Client: The target is a DUF1018 domain-containing protein from Flavobacteriaceae, and the binder is an 85-residue minibinder.

Target sequence: MQATKKQKQLIHLNTPNRDIKEEFVQWATGSVEKTSTNDLSFEQANEIIKKLGKQPVKVTKEDSPMFWGYFDRSNKQHLQIQSLLHQIKWTMANTKYGRVPDLARFGSWLQSDRSPVRKPLKKMTPAECSKIINALNGILKTLYK

Starting design: SEYERRKKESEARIIETYEKFLIAGSVAPDPDLMRQIDESIDEVIDVLQALLTGEGETLEALEAKLAALEQLFEELDDEVAKSNQ

Backbone model:
Amino acid sequence: MQATKKQKQLIHLNTPNRDIKEEFVQWATGSVEKTSTNDLSFEQANEIIKKLGKQPVKVTKEDSPMFWGYFDRSNKQHLQIQSLLHQIKWTMANTKYGRVPDLARFGSWLQSDRSPVRKPLKKMTPAECSKIINALNGILKTLYK
Amino acid sequence: SEYERRKKESEARIIETYEKFLIAGSVAPDPDLMRQIDESIDEVIDVLQALLTGEGETLEALEAKLAALEQLFEELDDEVAKSNQ
């Protein structure tokens, strides 16, 4: 399992310079050739974090773009968003279910600077969902110019 | 090593199964089965967390929990196949 964005951020924030960060990566990986936090496994990143005197990061489902885009189908605003994703063609083929929302694409957009609200859809209030609906309607309008 | 190969394989299977779960949830299969799968995923993640921190869990325990989770997903696949007939 690869190091998470949070783990890599903690290592960069808590090392004083690139040379020391690279030495920690070499130490954790046991390789003089591995100097990037992108070379770290989840465990190796946590070993560095503990060495820096910080709490290790827990395994979580919630950093995934696909989790960010995940729907609560009992929520009428989430159903409206799903309909908008179909209209703007943010969908993918699935061998079991046919055409489904492209959760990775939608979730990555939610995580980006282009989204008016940057949190998982399931954690949004109704007002926050309305902002997402308005933004997706804006994208849809550009497709019909 | 063989241990590290099995561990990486188990981690990949967890990710794949979780992604399949999220996709399935977007099309609204049986909510009771979806809840059971979600709970099983949480159990697998708890075992993985304990394994990664050296807190007394084994790779065999992880593999057993993952196999049980994948069995539940076979039930979902069967349900979807029947609904498409």

How does the binder sit?

Consultant: All structures and effects here come from computation, not experiment. The binder's first helix lays Tyr18, Leu22 and Ile23 across a patch formed by target Lys61, Met66, Phe67 and Tyr70. Its second helix runs along target Lys58 to Lys61 and reaches Phe42, while its third meets target Lys96 and Tyr97. Each design is compared with the parent, the best one so far.

Client: What does Y18F/P29R do? Binder Tyr18 rests on target Lys61 and Phe67, and loop residue Pro29 has no steady partner.

Consultant: The modelled interface improves, and this becomes the parent. Phe18 keeps the same partners, suggesting the hydroxyl is dispensable, and binder Phe21 gains target Tyr70. Arg29 sits near the like-charged target Arg73, hardly an obvious help. Neither replacement can be credited alone.

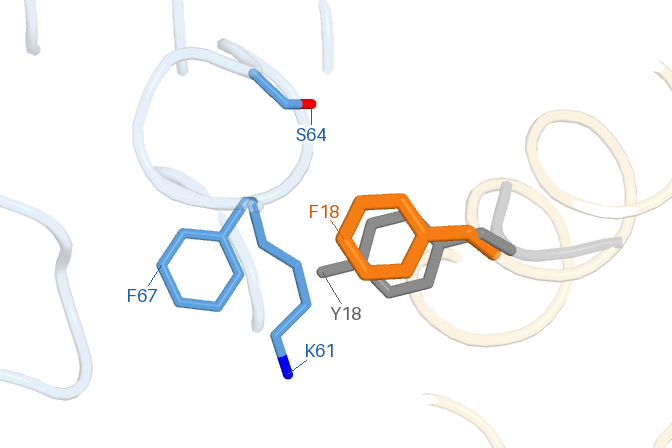
Y18F beside target Lys61, Ser64 and Phe67, with the old side chain gray, the new one orange and target residues blue. In every panel, a dashed line is a polar contact in that particular model; the text follows the consensus of the predictions, so the two can differ.

Client: And S26Y/Q49I? Binder Ser26 touches target Phe71 and Pro101, and its backbone hydrogen-bonds to Arg73 and Gln82. Binder Gln49 lies against target Lys58 and Val59, bonding to the latter's backbone.

Consultant: This is predicted to be strongly damaging. Tyr26 packs against target Gln82 but loses that hydrogen bond, and Ile49 keeps only its packing on target Val59. Isoleucine's side chain cannot hydrogen-bond, which may explain part of the loss.

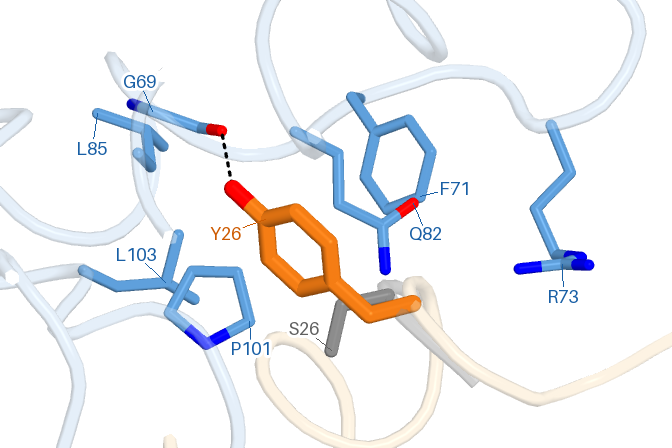
S26Y with target Phe71, Arg73, Gln82 and Pro101.

Client: In K7R/I41Y, binder Lys7 starts in a salt bridge with target Glu43, and Ile41, on the second helix, grazes target Lys61.

Consultant: The modelled interaction gets much weaker. Arg7 keeps the bridge and Tyr41 packs on target Lys61, but binder Ile23 loses target Met66 and Val100. The bulky ring may displace the first helix.

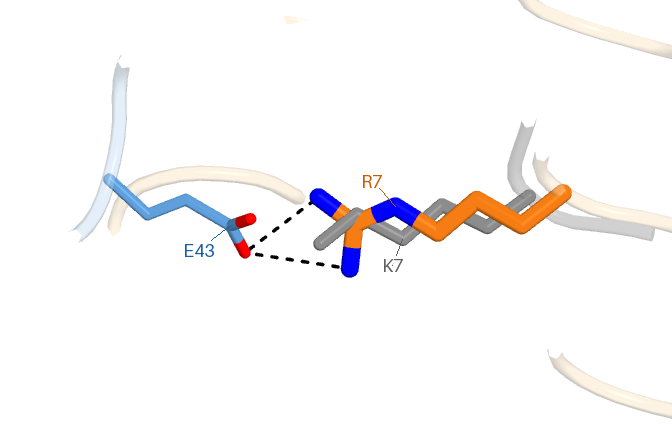
K7R beside target Glu43.

Client: What about K7E/L22F, which changes the same lysine and the leucine lying on target Met66, Phe67 and Tyr70?

Consultant: It is predicted to be neutral, so the parent stays. Glu7 gives up the bridge, while binder Lys8 forms one with target Glu47. Phe22 keeps the leucine's partners and adds target Lys61 and Ser64. Gains may simply offset losses.

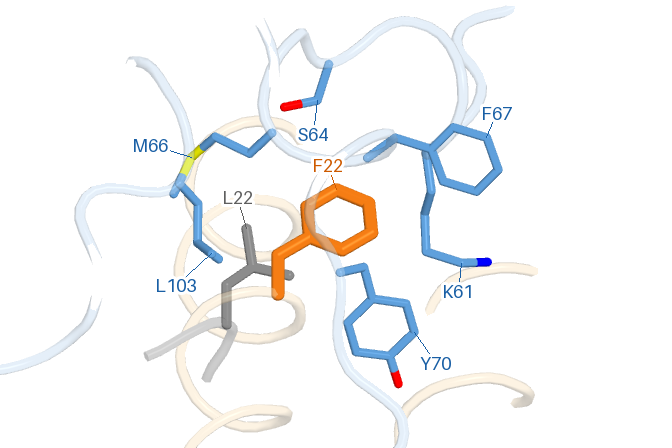
L22F among target Lys61, Ser64, Met66, Phe67 and Tyr70.

Client: D42S/L52A alters the second helix, where Asp42 pairs with target Lys61 and Leu52 covers target Phe42 and Glu43.

Consultant: The modelled interface deteriorates sharply. Ser42 offers a hydrogen bond in place of the salt bridge, Ala52 has no steady contact, and binder Lys7 loses its bridge too. Shortening both side chains probably loosens this end of the interface.

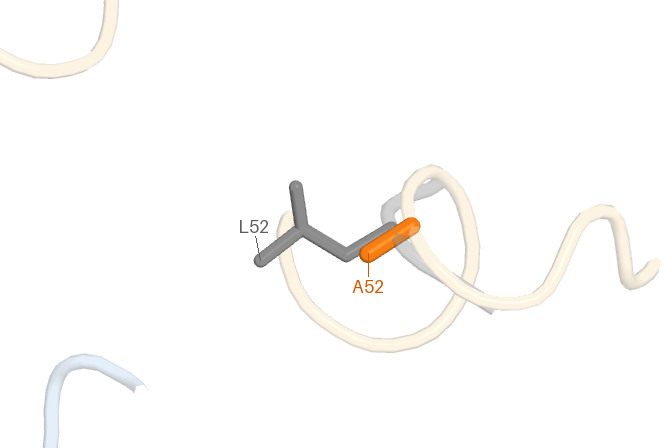
L52A, with the old binder laid onto the new pose and no target residue near enough to draw.

Client: How does L22V/G25Q fare? Leu22 sits on the target's hydrophobic patch, and Gly25 just brushes target Tyr70, Phe71 and Arg73.

Consultant: It is computed to be highly unfavorable, with no reliable placement of the binder. Valine suits helices less well than leucine, and glutamine may crowd the space glycine leaves, but both are guesses.

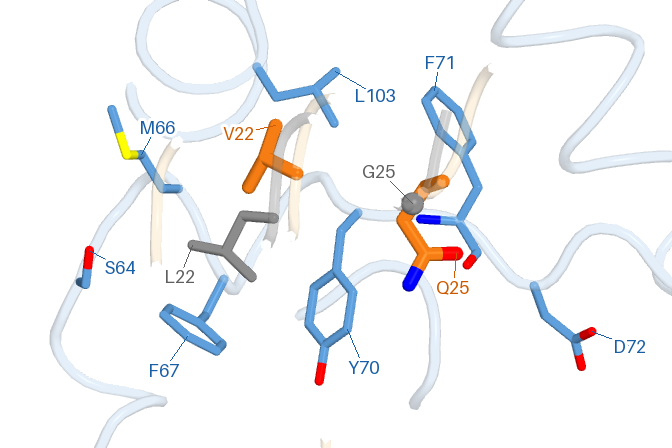
L22V and G25Q near target Met66, Phe67, Tyr70 and Phe71.

Client: Consider I23V/L52K. Binder Ile23 spans target Met66, Tyr97 and Val100, and Leu52 rests on target Phe42 and Glu43.

Consultant: The pair is predicted to be very deleterious. Val23 no longer reaches target Met66, and Lys52 merely skims target Val59, with no bridge to Glu43. Both positions seem to need substantial hydrophobic side chains.

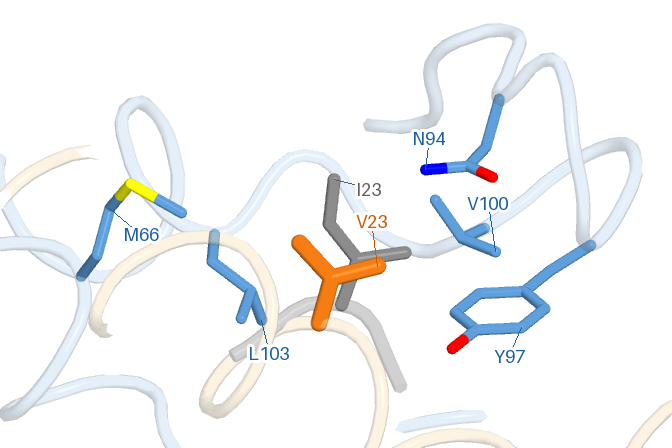
I23V with target Met66, Tyr97 and Val100.

Client: I23P/Q49A replaces that isoleucine again, along with the glutamine bonded to target Val59.

Consultant: This is predicted to be severely damaging, and the binder's position becomes uncertain. Proline probably disrupts the first helix, while alanine cannot supply the glutamine's hydrogen bond.

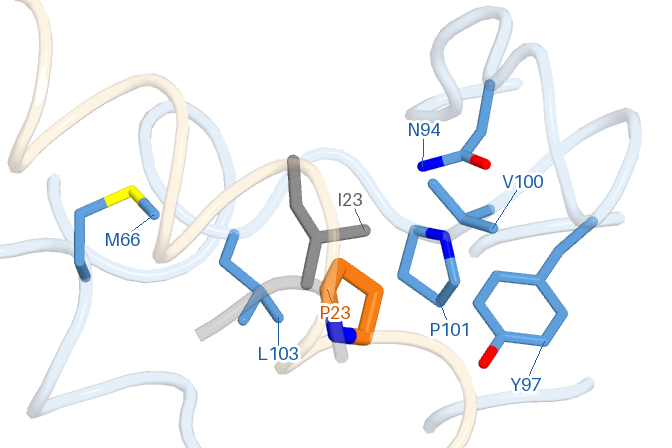
I23P near target Met66, Tyr97 and Val100.

Client: What of S26F/D38E? Ser26 lies by target Phe71 and Pro101, bonded to Arg73 and Gln82, and binder Asp38 pairs with target Lys61.

Consultant: The replacements are predicted to be tolerated, without displacing the parent. Glu38 preserves the salt bridge. Phe26 loses the hydrogen bond to target Gln82 but packs against it and Leu103. A ring apparently fits, so bulk alone is unlikely to explain the earlier Tyr26 design.

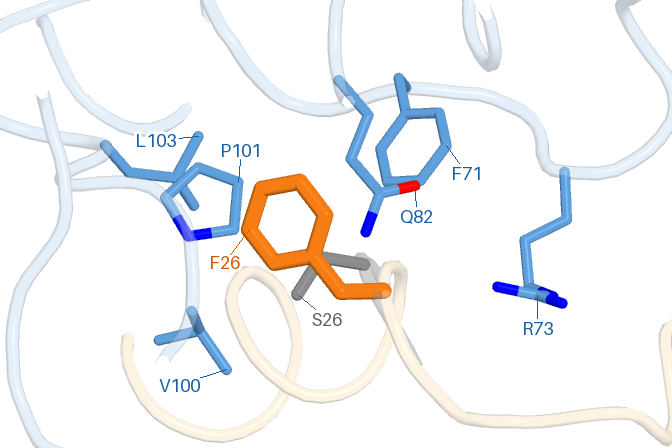
S26F among target Phe71, Arg73, Gln82, Pro101 and Leu103.

Client: Suppose we combine L22V/S26Y, changing the leucine on target Met66, Phe67 and Tyr70 and the serine bonded to target Arg73 and Gln82.

Consultant: The modelled interaction gets far weaker. Val22 retains its partners and adds target Leu103. Tyr26 bonds to the backbone of target Gly69, but both original hydrogen bonds go, and binder Ile23 and Ala24 lose target Met66 and Tyr97 respectively. The helix may be seated less well.

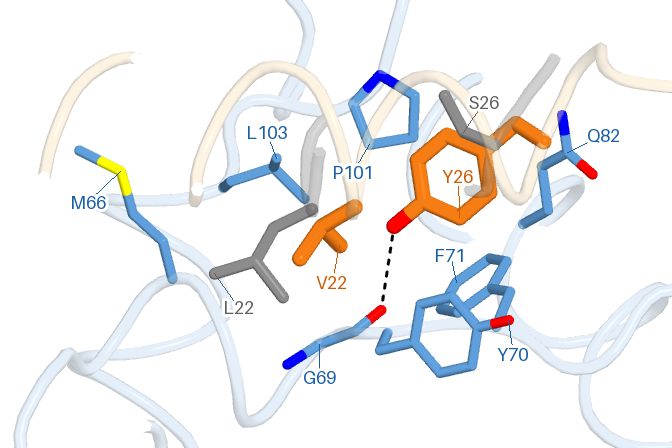
S26Y and L22V with target Met66, Gly69, Tyr70, Phe71 and Gln82.

Client: In E19Q/L22F, both original binder residues touch target Met66, with Leu22 also on Phe67 and Tyr70.

Consultant: That is computed to be markedly unfavorable. Phe22 holds the leucine's contacts, but Gln19 hardly reaches target Met66, and binder Ile23 loses it. Since Phe22 appears in a neutral design, suspicion falls on Gln19 or the combination.

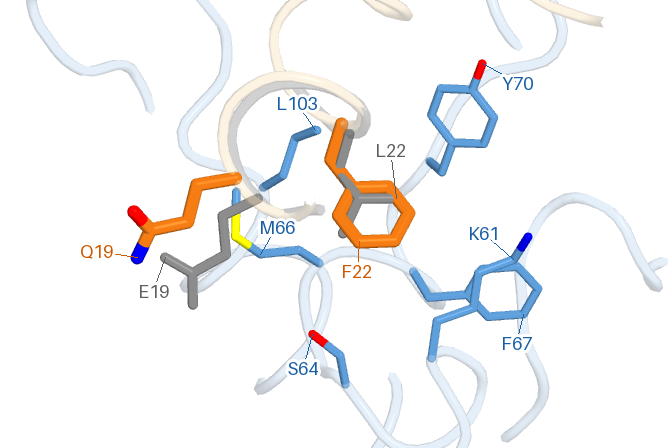
L22F and E19Q near target Met66, Phe67 and Tyr70.

Client: And L22V/N84K? Leu22 has those same partners, while Asn84, on the binder's third helix, has no steady one.

Consultant: The modelled interface deteriorates greatly. Val22 again adds target Leu103, and Lys84 grazes target Lys96 and Tyr97. Binder Ala24 loses target Tyr97, and Gln49 its packing on target Val59. Every Val22 design so far fares badly, suggesting a poor fit, though valine is never tested alone.

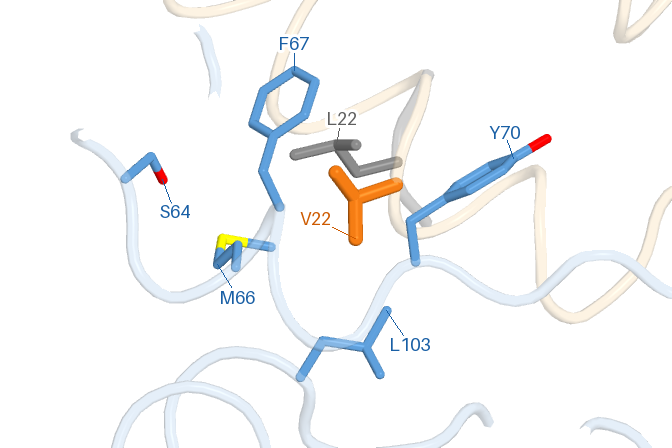
L22V among target Met66, Phe67, Tyr70 and Leu103.

Client: M34Y/Q49M changes a second-helix methionine that brushes target Tyr70, plus the glutamine on target Lys58 and Val59.

Consultant: It is predicted to be highly deleterious, and no trustworthy arrangement emerges. Methionine approximates glutamine's length but lacks its amide. With the Ile49 and Ala49 designs, this suggests the hydrogen bond matters, although Tyr34 could contribute.

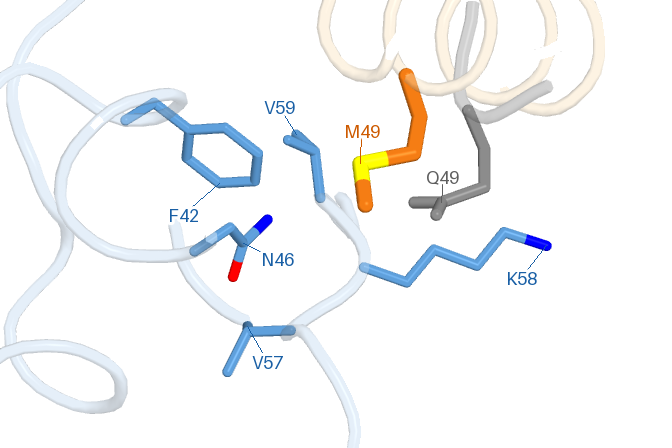
Q49M beside target Val57, Lys58 and Val59.

Client: What happens with F18L/R29W? Binder Phe18 lies on target Lys61 and Phe67, and Arg29 is near target Arg73.

Consultant: The modelled interaction gets weaker. Leu18 keeps only target Lys61, and Trp29 finds no steady partner. Removing the like-charge pairing brings no net gain, perhaps because leucine covers the patch less well than a ring.

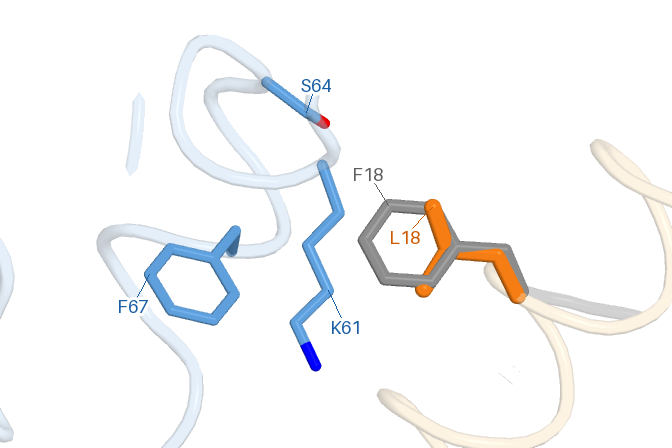
F18L with target Lys61, Ser64 and Phe67.

Client: Take E11D/E19D. Binder Glu11 packs on target Met1 and bonds to its backbone, close to the like-charged Glu43, while Glu19 touches target Met66.

Consultant: This is computed to be unfavorable. Asp11 keeps its hold on target Met1, but Asp19 loses Met66, and binder Phe18 leaves target Lys61 and Phe67. Taken with Gln19, this hints that both length and charge count at position 19.

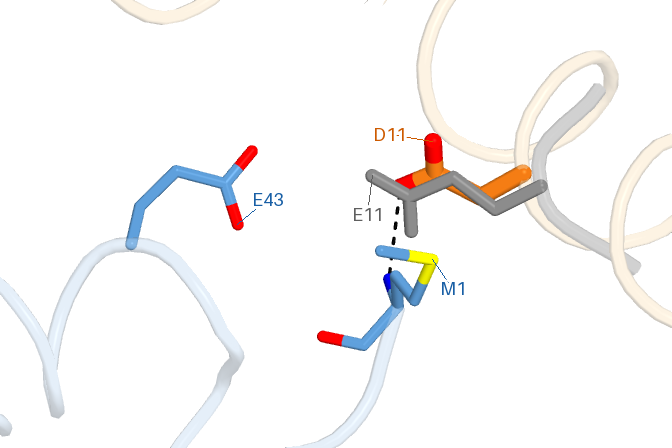
E11D beside target Met1 and Glu43.

Client: How about A24I/T53S? Binder Ala24 touches target Tyr97, and Thr53, on the second helix, has no steady contact.

Consultant: It is predicted to be strongly advantageous and becomes the parent. Ile24 packs on target Tyr97, while Ser53 stays uninvolved. Binder Phe18 trades target Phe67 for Ser64, Ser26 gains target Leu103, and Val27 gains target Val100, though Ile23 leaves Tyr97 and Phe21 leaves Tyr70. Fuller coverage of the Tyr97 ring is a plausible cause, but the replacements are not tested separately.

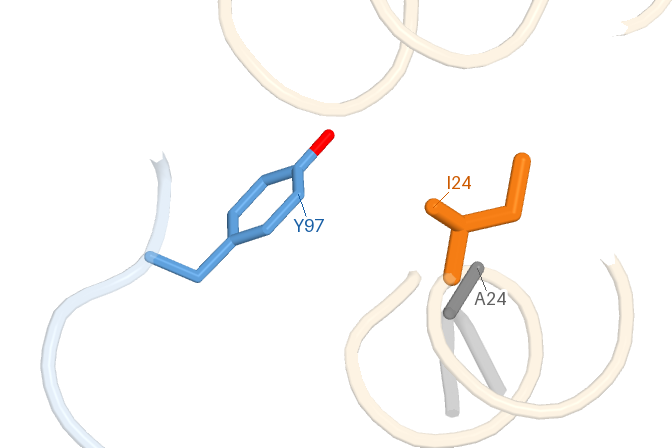
A24I beside target Tyr97.

Client: And F18K/A28M? Phe18 now rests on target Lys61 and Ser64, and the backbone of binder loop residue Ala28 bonds to target Arg73.

Consultant: The modelled interface deteriorates drastically, leaving no dependable pose. Lys18 would put a positive charge beside target Lys61 while removing the ring, a likely liability. The part played by Met28 is unclear.

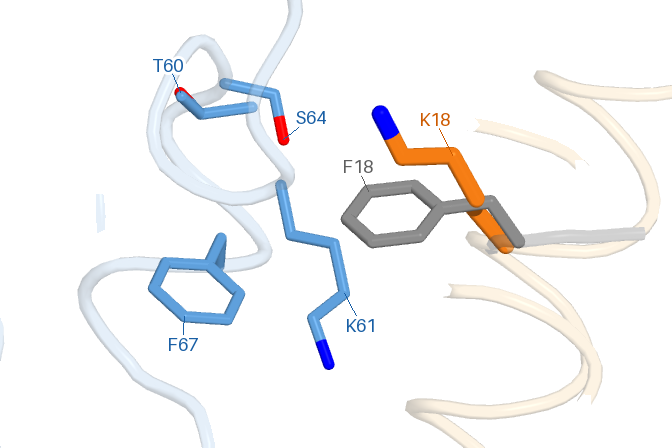
F18K near target Thr60, Lys61, Ser64 and Phe67.

Client: Which design is best overall?

Consultant: The one carrying Y18F/A24I/P29R/T53S, whose confidently modelled interface is computed to be far more favorable than the starting one.

Final design: SEYERRKKESEARIIETFEKFLIIGSVARDPDLMRQIDESIDEVIDVLQALLSGEGETLEALEAKLAALEQLFEELDDEVAKSNQ

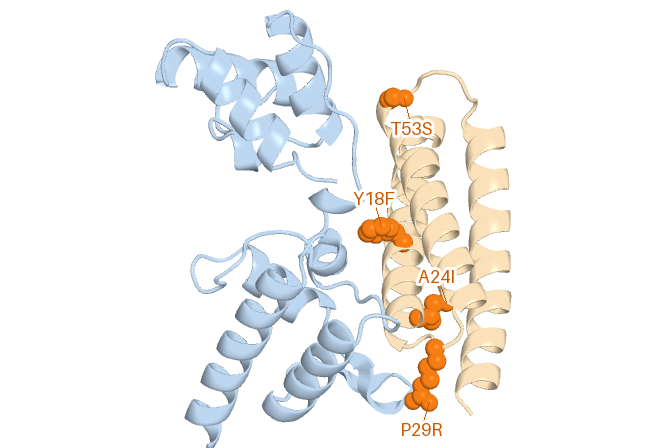
The final complex, target pale blue and binder pale orange, with side chains that differ from the start as orange spheres.

Client: So what does this target want from a binder?

Consultant: The predictions favor a largely hydrophobic face on the first helix: an aromatic ring at 18 against target Lys61, Leu22 on target Met66, Phe67 and Tyr70, Ile23 and Glu19 on Met66, and Ile24 and Val27 on target Tyr97. Phenylalanine can be accommodated at 22 or 26 in some combinations, without a net gain.

Around that core, they favor Gln49 bonding to the target Val59 backbone, Leu52 covering target Phe42, and acidic Asp42 and Asp77 facing target Lys61 and Lys96, although Asp77 is never varied.

They argue against shortening the side chains at 19, 22, 23 or 52, against lysine at 18 or 52, against proline within the first helix, and against losing the amide at 49. Designs with tyrosine at 26 also fare poorly. Because all replacements come in pairs, each preference remains an inference.